# Substitutions in a minibinder against a Burkholderiales flavin reductase family protein

Target, a flavin reductase family protein from Burkholderiales: MRHLAGAVTVLAASQDDGSLVGLAATAVCSLSAEPAALLACVNRATSLGRIIAPGMAFSVNVLAARHETLARAFGGMLGLEQEARFALAEWRRSETDAPMLADALVSFSCRVSQLIAHASHVIVIGEVERVALAEGASIQPSLVYHHGGFGSVHAAV

Starting binder: DELAGLARRFHAEFQPHVEAAEGVTDPETKAIFQERYERMKKMYATLRRAEATTDPERRQRLVETLRRQFASDDAFVQQHSDDFDEAYRASQ

Computed backbone of the complex, before any changes:
């Protein structure tokens, strides 16, 4: 799987007690335009995978190249517990929606419509309810993960 | 508002600390970095509670606690300024 280059995202959600969970993910892709939907493959053993349920709010936060430290943290590479991972950046919170990374290239506010279990993973199908772009930022290179390392991709001119 | 300013300050300080800590190899310096990390985790917990609290009096008491935590952290950083300055430079 490390031979598949992928845009790096952080999936994030709130638990019932108000605490946050998240993970870095590259297995995210668009699913449909109407309804607007995406899917993500989530390891069932992760904090998010253990709690993800139908109707649950979650966010998909697309990372810029400058977010490598955040990606490493949510990928479990820095030895940080969940709270400390979220502390690395500013997150916009709401009472009904998942937390959204304030300076992501783009953030998708989603709601789980279907879960499809397969082996160690669950395919999370989410309907996109809202999209947010980074405030005032110019287009920045996307963070990608390939061959066990981080790189970047610029938009074509 | 004061809470938003403290939040911005916290985030501006925490990420560089985590990044610099990756380059620290000396055990005594690691312990100093771990101590600040534990302090900063408590500050973040207070920040989150203040952001989630709607009662103005409870929120203001949490902001006052956060202010004191920042002052204590400032003193700790000043006490070990040579260690922090060297590590932050090296992490660039």

All structures and binding effects described here are predicted by computation, and none is measured in the laboratory.

## Step 1: binder positions 11 and 14

With His11 to Tyr and Phe14 to Val, the binder underperforms the starting design in silico by a wide margin. In the starting design, His11 hydrogen-bonds to the backbone of target Ala87 and Ala89, while Phe14 rests on target Ala84, Ala87 and Leu88. The variant cannot be docked reliably, and the effects of the two substitutions cannot be separated.

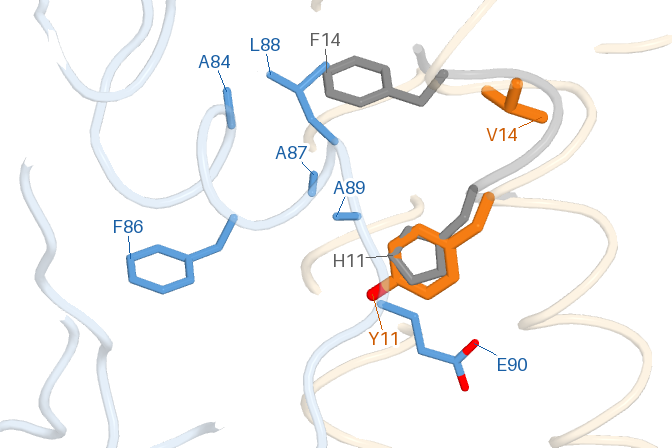
His11 to Tyr and Phe14 to Val, overlaid on the earlier pose near target Ala84, Ala87, Leu88 and Ala89, with old side chains gray, new ones orange and target residues blue. The close-ups each come from a single predicted structure, whose polar contacts are dashed; the text follows the consensus of the predictions, so the two can differ.

## Step 2: binder position 51

Glu51 to Gln leaves the modelled interaction essentially unchanged. Neither side chain keeps contact with the target, so this charge in helix 2 seems dispensable. The starting design remains the running best.

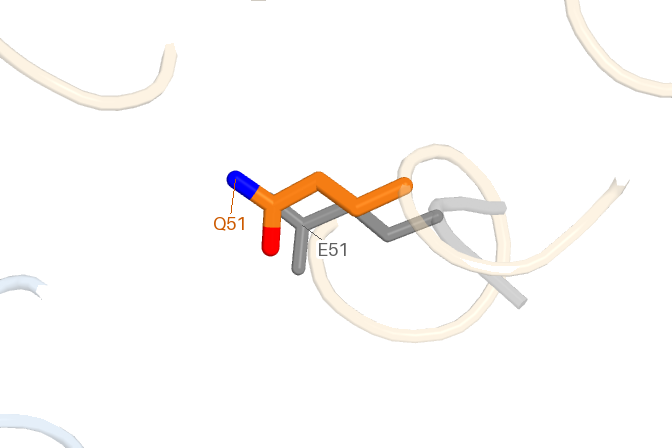
Glu51 to Gln, with no target residue close enough to draw.

## Step 3: binder position 10

Phe10 to Tyr is disfavored by the calculation. The phenylalanine, in helix 1, lies against target Ala87, whereas tyrosine only grazes it. The added hydroxyl may be hard to accommodate at this nonpolar contact.

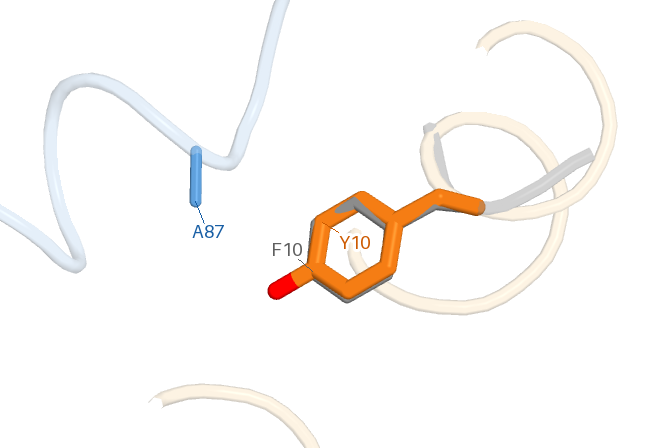
Phe10 to Tyr beside target Ala87.

## Step 4: binder position 10

Phe10 to Ile makes the modelled interaction much weaker. The Phe10 contact with target Ala87 gives way to an uncertain binding arrangement. Isoleucine is hydrophobic but shorter and branched, so the position appears to need the shape of a plain phenyl ring.

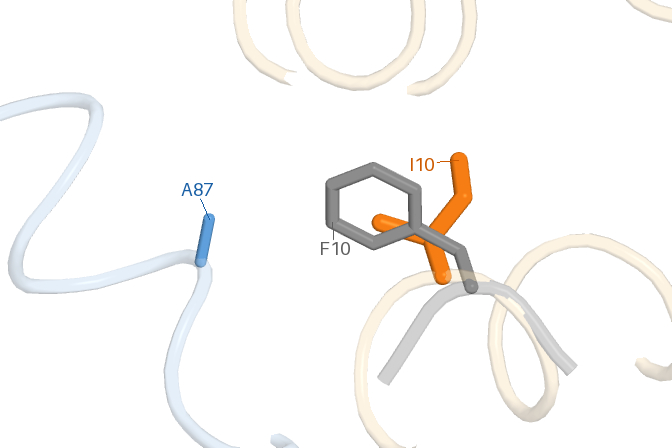
Phe10 to Ile beside target Ala87.

## Step 5: binder position 14

The substitution Phe14 to Trp is strongly disfavored by the calculation, and no dependable pose emerges. Phenylalanine fits against target Ala84, Ala87 and Leu88, a nonpolar helical patch where the larger indole ring probably lacks room.

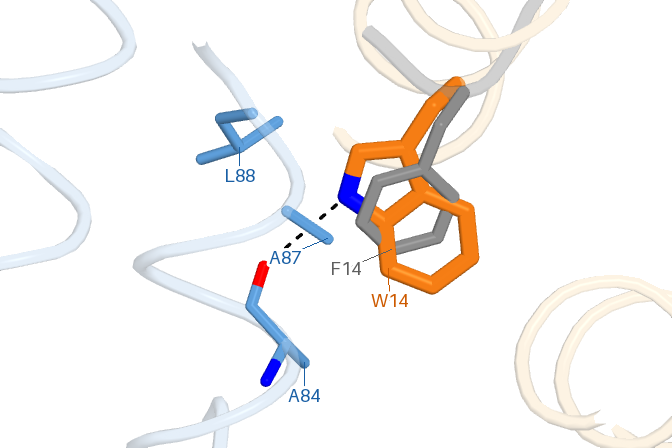
Phe14 to Trp with target Ala84, Ala87 and Leu88.

## Step 6: binder positions 15 and 41

Combining Gln15 to Ala with Lys41 to Met, the variant greatly outperforms the running best in silico and replaces it. Gln15 lies against target Thr69 and Leu88, whereas alanine only brushes Leu88. In helix 2, Met41 gives up the lysine's salt bridge to target Glu81 and settles against target Glu83 and Ala84. Binder Arg48 also gains contact with target Arg93.

Flexible, nonpolar methionine may suit the surface around Ala84, and alanine may stabilize helix 1, but neither substitution can be credited alone.

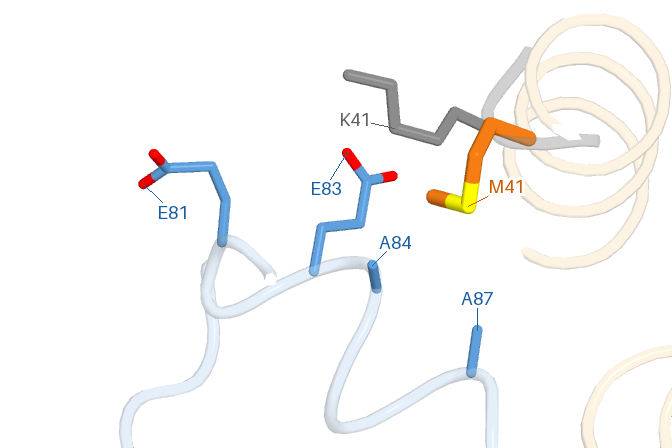
Lys41 to Met with target Glu81, Glu83, Ala84 and Ala87.

## Step 7: binder positions 14 and 44

When Phe14 to Val accompanies Tyr44 to His, the modelled interaction gets far weaker. Val14 still reaches target Ala87 and Leu88. Tyr44 sits against target Glu83 and Ala87 and hydrogen-bonds to Arg93, whereas His44 meets Phe86 and Ala87 and lacks that bond.

Binder Glu22 also loses its salt bridge to target Arg72, and binder Met41 and Arg48 lose contact with target Glu83 and Arg93, respectively. The two smaller side chains may change how the binder is seated.

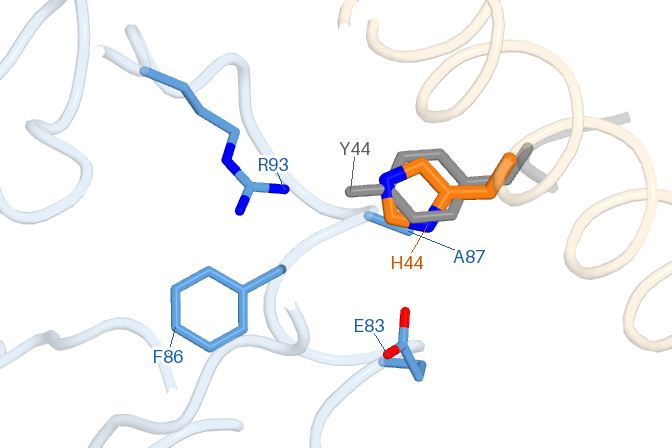
Tyr44 to His with target Glu83, Phe86, Ala87 and Arg93.

## Step 8: binder position 49

Arg49 to Lys performs about as well in silico as the running best and is not retained. The substitution preserves a positive charge at a position with no persistent target contact.

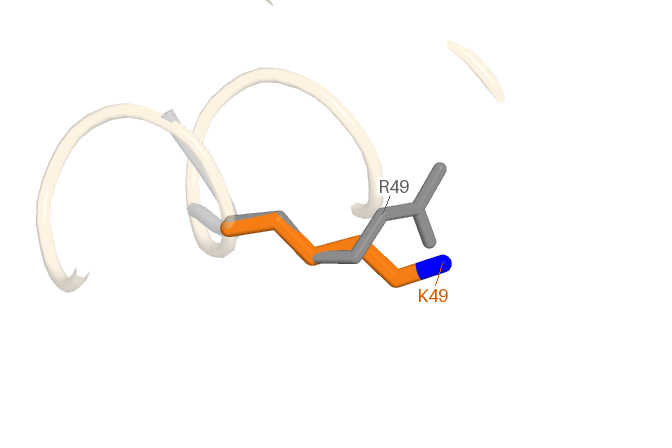
Arg49 to Lys, with no target residue in range.

## Step 9: binder positions 41 and 48

Met41 to Arg together with Arg48 to Gln is heavily disfavored by the calculation. Methionine's packing against target Glu83 and Ala84 is replaced by glancing arginine contacts with Glu81 and Glu83. Gln48 only skims target Glu83 and Arg93, while Arg48 rests against Arg93 despite their like charges. Looser packing at either position could explain the result.

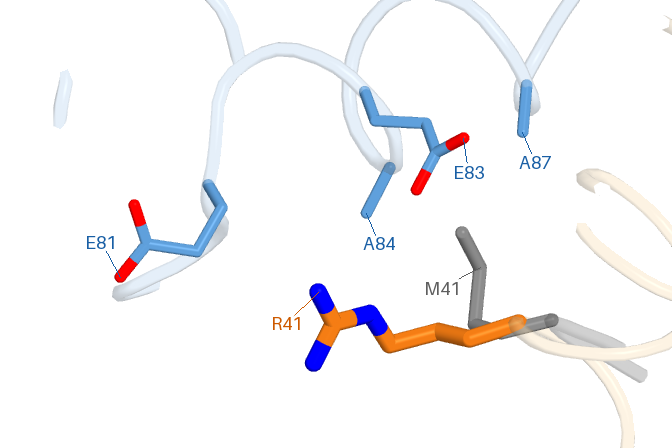
Met41 to Arg with target Glu81, Glu83, Ala84 and Ala87.

## Step 10: binder positions 17 and 83

The pair His17 to Met and Asp83 to Gln makes no appreciable difference to the calculation and is not kept. These binder positions, in helices 1 and 3, form no lasting target contact before or after.

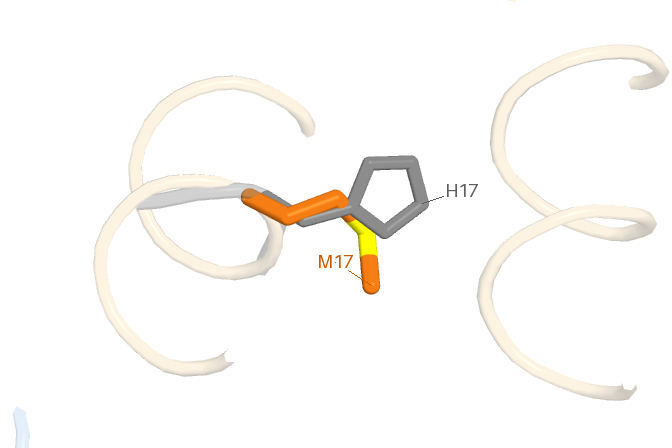
His17 to Met, with no target residue near enough to show.

## Step 11: binder position 11

After His11 to Arg, the modelled interaction is about as strong as before. Arginine loses the hydrogen bonds to the backbone of target Ala87 and Ala89, but stays against Ala89 and Glu90 and forms a salt bridge with Glu90. Binder Arg48 loses its contact with target Arg93. The new ion pair plausibly offsets these losses, and the running best keeps His11.

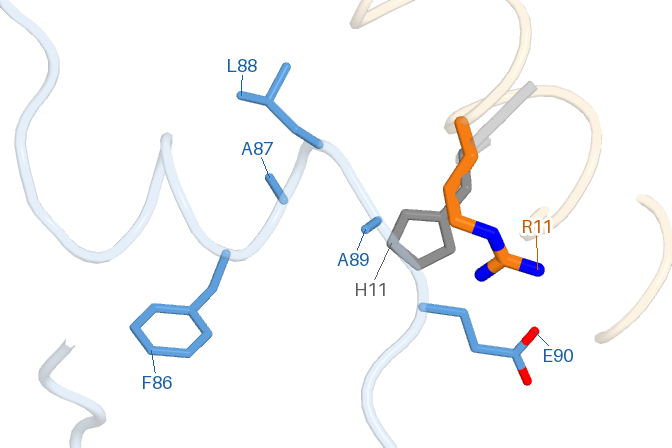
His11 to Arg with target Ala87, Ala89 and Glu90.

## Step 12: binder positions 22 and 44

A variant carrying Glu22 to Met and Tyr44 to Gly badly underperforms in silico. Met22 touches target Leu78 but cannot reproduce the salt bridge to Arg72. Gly44 loses all of the tyrosine's contacts with target Glu83, Ala87 and Arg93, and may also loosen helix 2. Binder Arg48 trades its contact with target Arg93 for a salt bridge to Glu83, which evidently does not compensate.

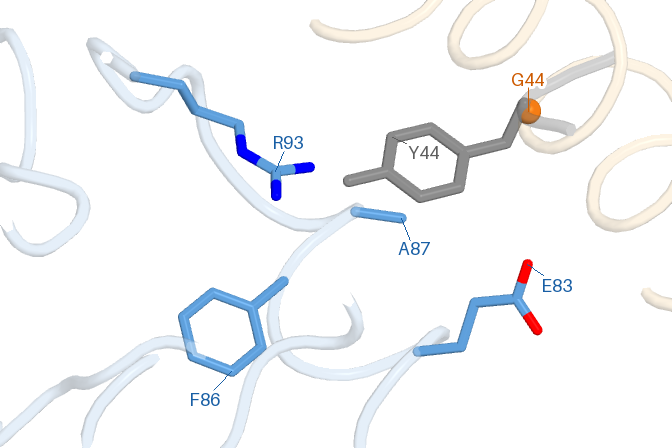
Tyr44 to Gly with target Glu83, Phe86, Ala87 and Arg93.

## Step 13: binder position 44

On its own, Tyr44 to Lys sharply weakens the modelled interaction and leaves the pose uncertain. Lysine could in principle pair with target Glu83, but it has no broad ring to cover Ala87 and would bring a positive charge near Arg93. Like histidine and glycine, it probably cannot replace tyrosine's combination of surface area and hydrogen-bonding reach.

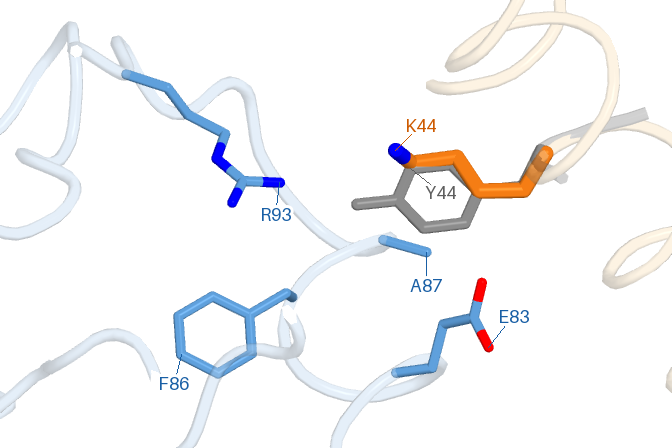
Tyr44 to Lys with target Glu83, Phe86, Ala87 and Arg93.

## Step 14: binder position 16

Pro16 to Ala is favored by the calculation and joins Ala15 and Met41 in the running best. Neither residue holds a target contact, so contacts do not explain the gain. Proline lacks the backbone NH used in helical hydrogen bonding, and alanine may steady helix 1 between the interface residues Phe14 and Val18.

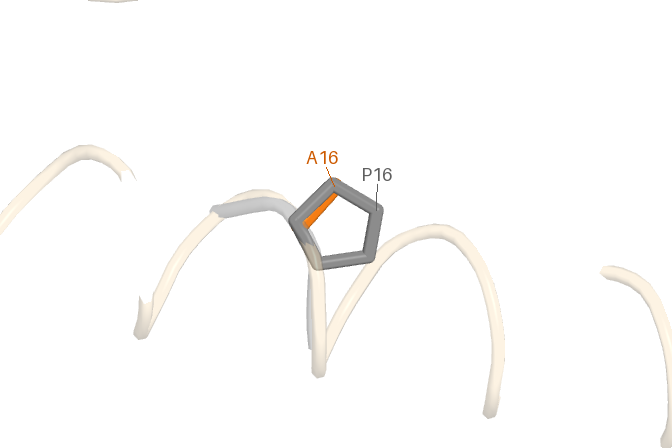
Pro16 to Ala, with no target residue close enough to appear.

## Step 15: binder positions 14 and 48

Pairing Phe14 to Val with Arg48 to Asp makes the modelled interaction considerably weaker. Val14 keeps target Ala87 and Leu88 but loses Ala84. Asp48 replaces a like-charge encounter with target Arg93 by a salt bridge, yet gives up the salt bridge to target Glu83, with which binder Met41 also loses contact. The new charge pairing appears insufficient to offset the losses at the two positions.

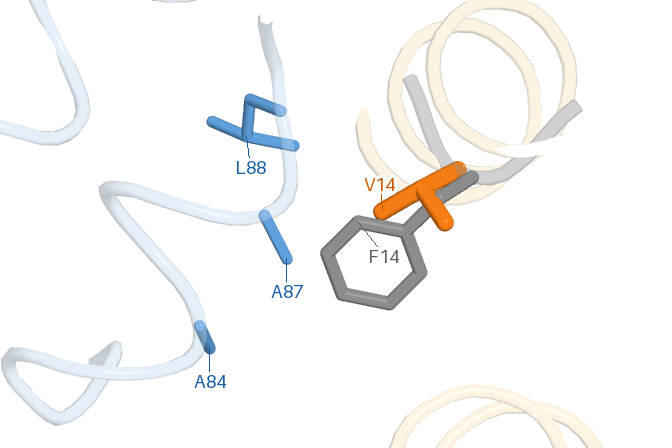
Phe14 to Val with target Ala84, Ala87 and Leu88.

## Step 16: binder position 41

Met41 to Phe underperforms the running best in silico. Both side chains lie against target Glu83 and Ala84, so the contacts offer no clear explanation. A rigid ring may conform to this surface less well than methionine does.

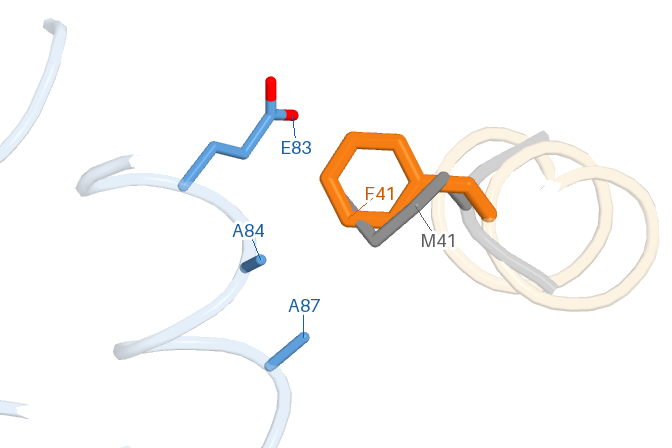
Met41 to Phe with target Glu83, Ala84 and Ala87.

## Step 17: binder positions 18 and 37

The calculation strongly disfavors Val18 to Ala combined with Tyr37 to Asp, and yields no trustworthy pose. In the running best, Val18 meets target Leu88, and Tyr37 covers target Leu80 and Ala84. Shrinking both side chains and placing a charge against this nonpolar surface probably undermines the packing, though their separate contributions are unknown.

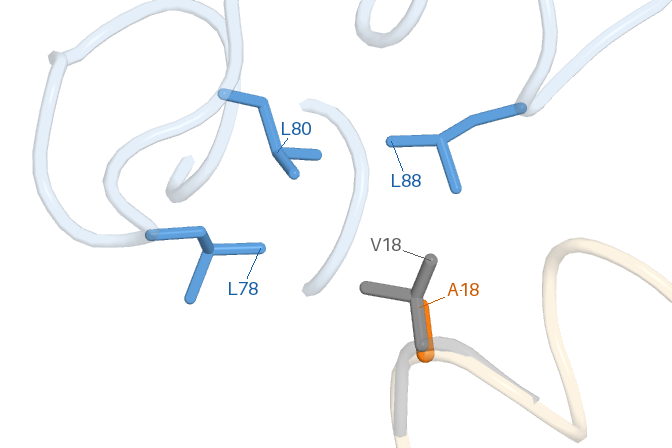
Val18 to Ala, overlaid on the earlier pose near target Leu78, Leu80 and Leu88.

## What the predictions favor against this target

The best design overall is that of step 14, carrying Gln15 to Ala, Pro16 to Ala and Lys41 to Met. It far outperforms the starting design in silico, and its interface is predicted with confidence.

Final binder: DELAGLARRFHAEFAAHVEAAEGVTDPETKAIFQERYERMMKMYATLRRAEATTDPERRQRLVETLRRQFASDDAFVQQHSDDFDEAYRASQ

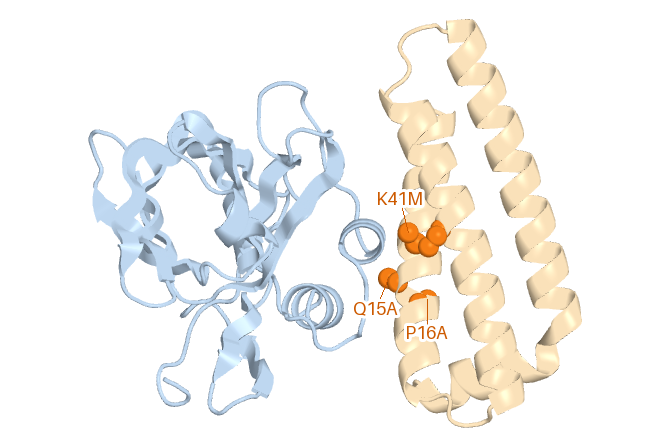
The final complex, with the target pale blue, the binder pale orange and the side chains that differ from the start as orange spheres.

The predictions favor closely fitting hydrophobic side chains over target Leu80, Ala84, Ala87 and Leu88, supplied by binder Phe14, Val18, Tyr37, Met41 and Tyr44. Single substitutions support phenylalanine at 14, tyrosine at 44 and methionine over phenylalanine at 41. They also support Phe10, although it makes no steady target contact in the final model. The evidence for Val18 and Tyr37 comes from a paired change.

Polar contacts surround this patch. Binder His11 hydrogen-bonds to the backbone of target Ala87 and Ala89, with arginine a comparable alternative. Binder Glu19 hydrogen-bonds to target Thr69, while binder Glu22 and Arg48 pair with target Arg72 and Glu83, respectively. None of these three is varied alone.

The calculations favor alanine over proline at binder position 16 and are largely indifferent to the substitutions tried at 17, 49, 51 and 83. They argue against enlarging Phe14, replacing the aromatic rings at 10 and 44, or giving up close packing in exchange for a possible salt bridge.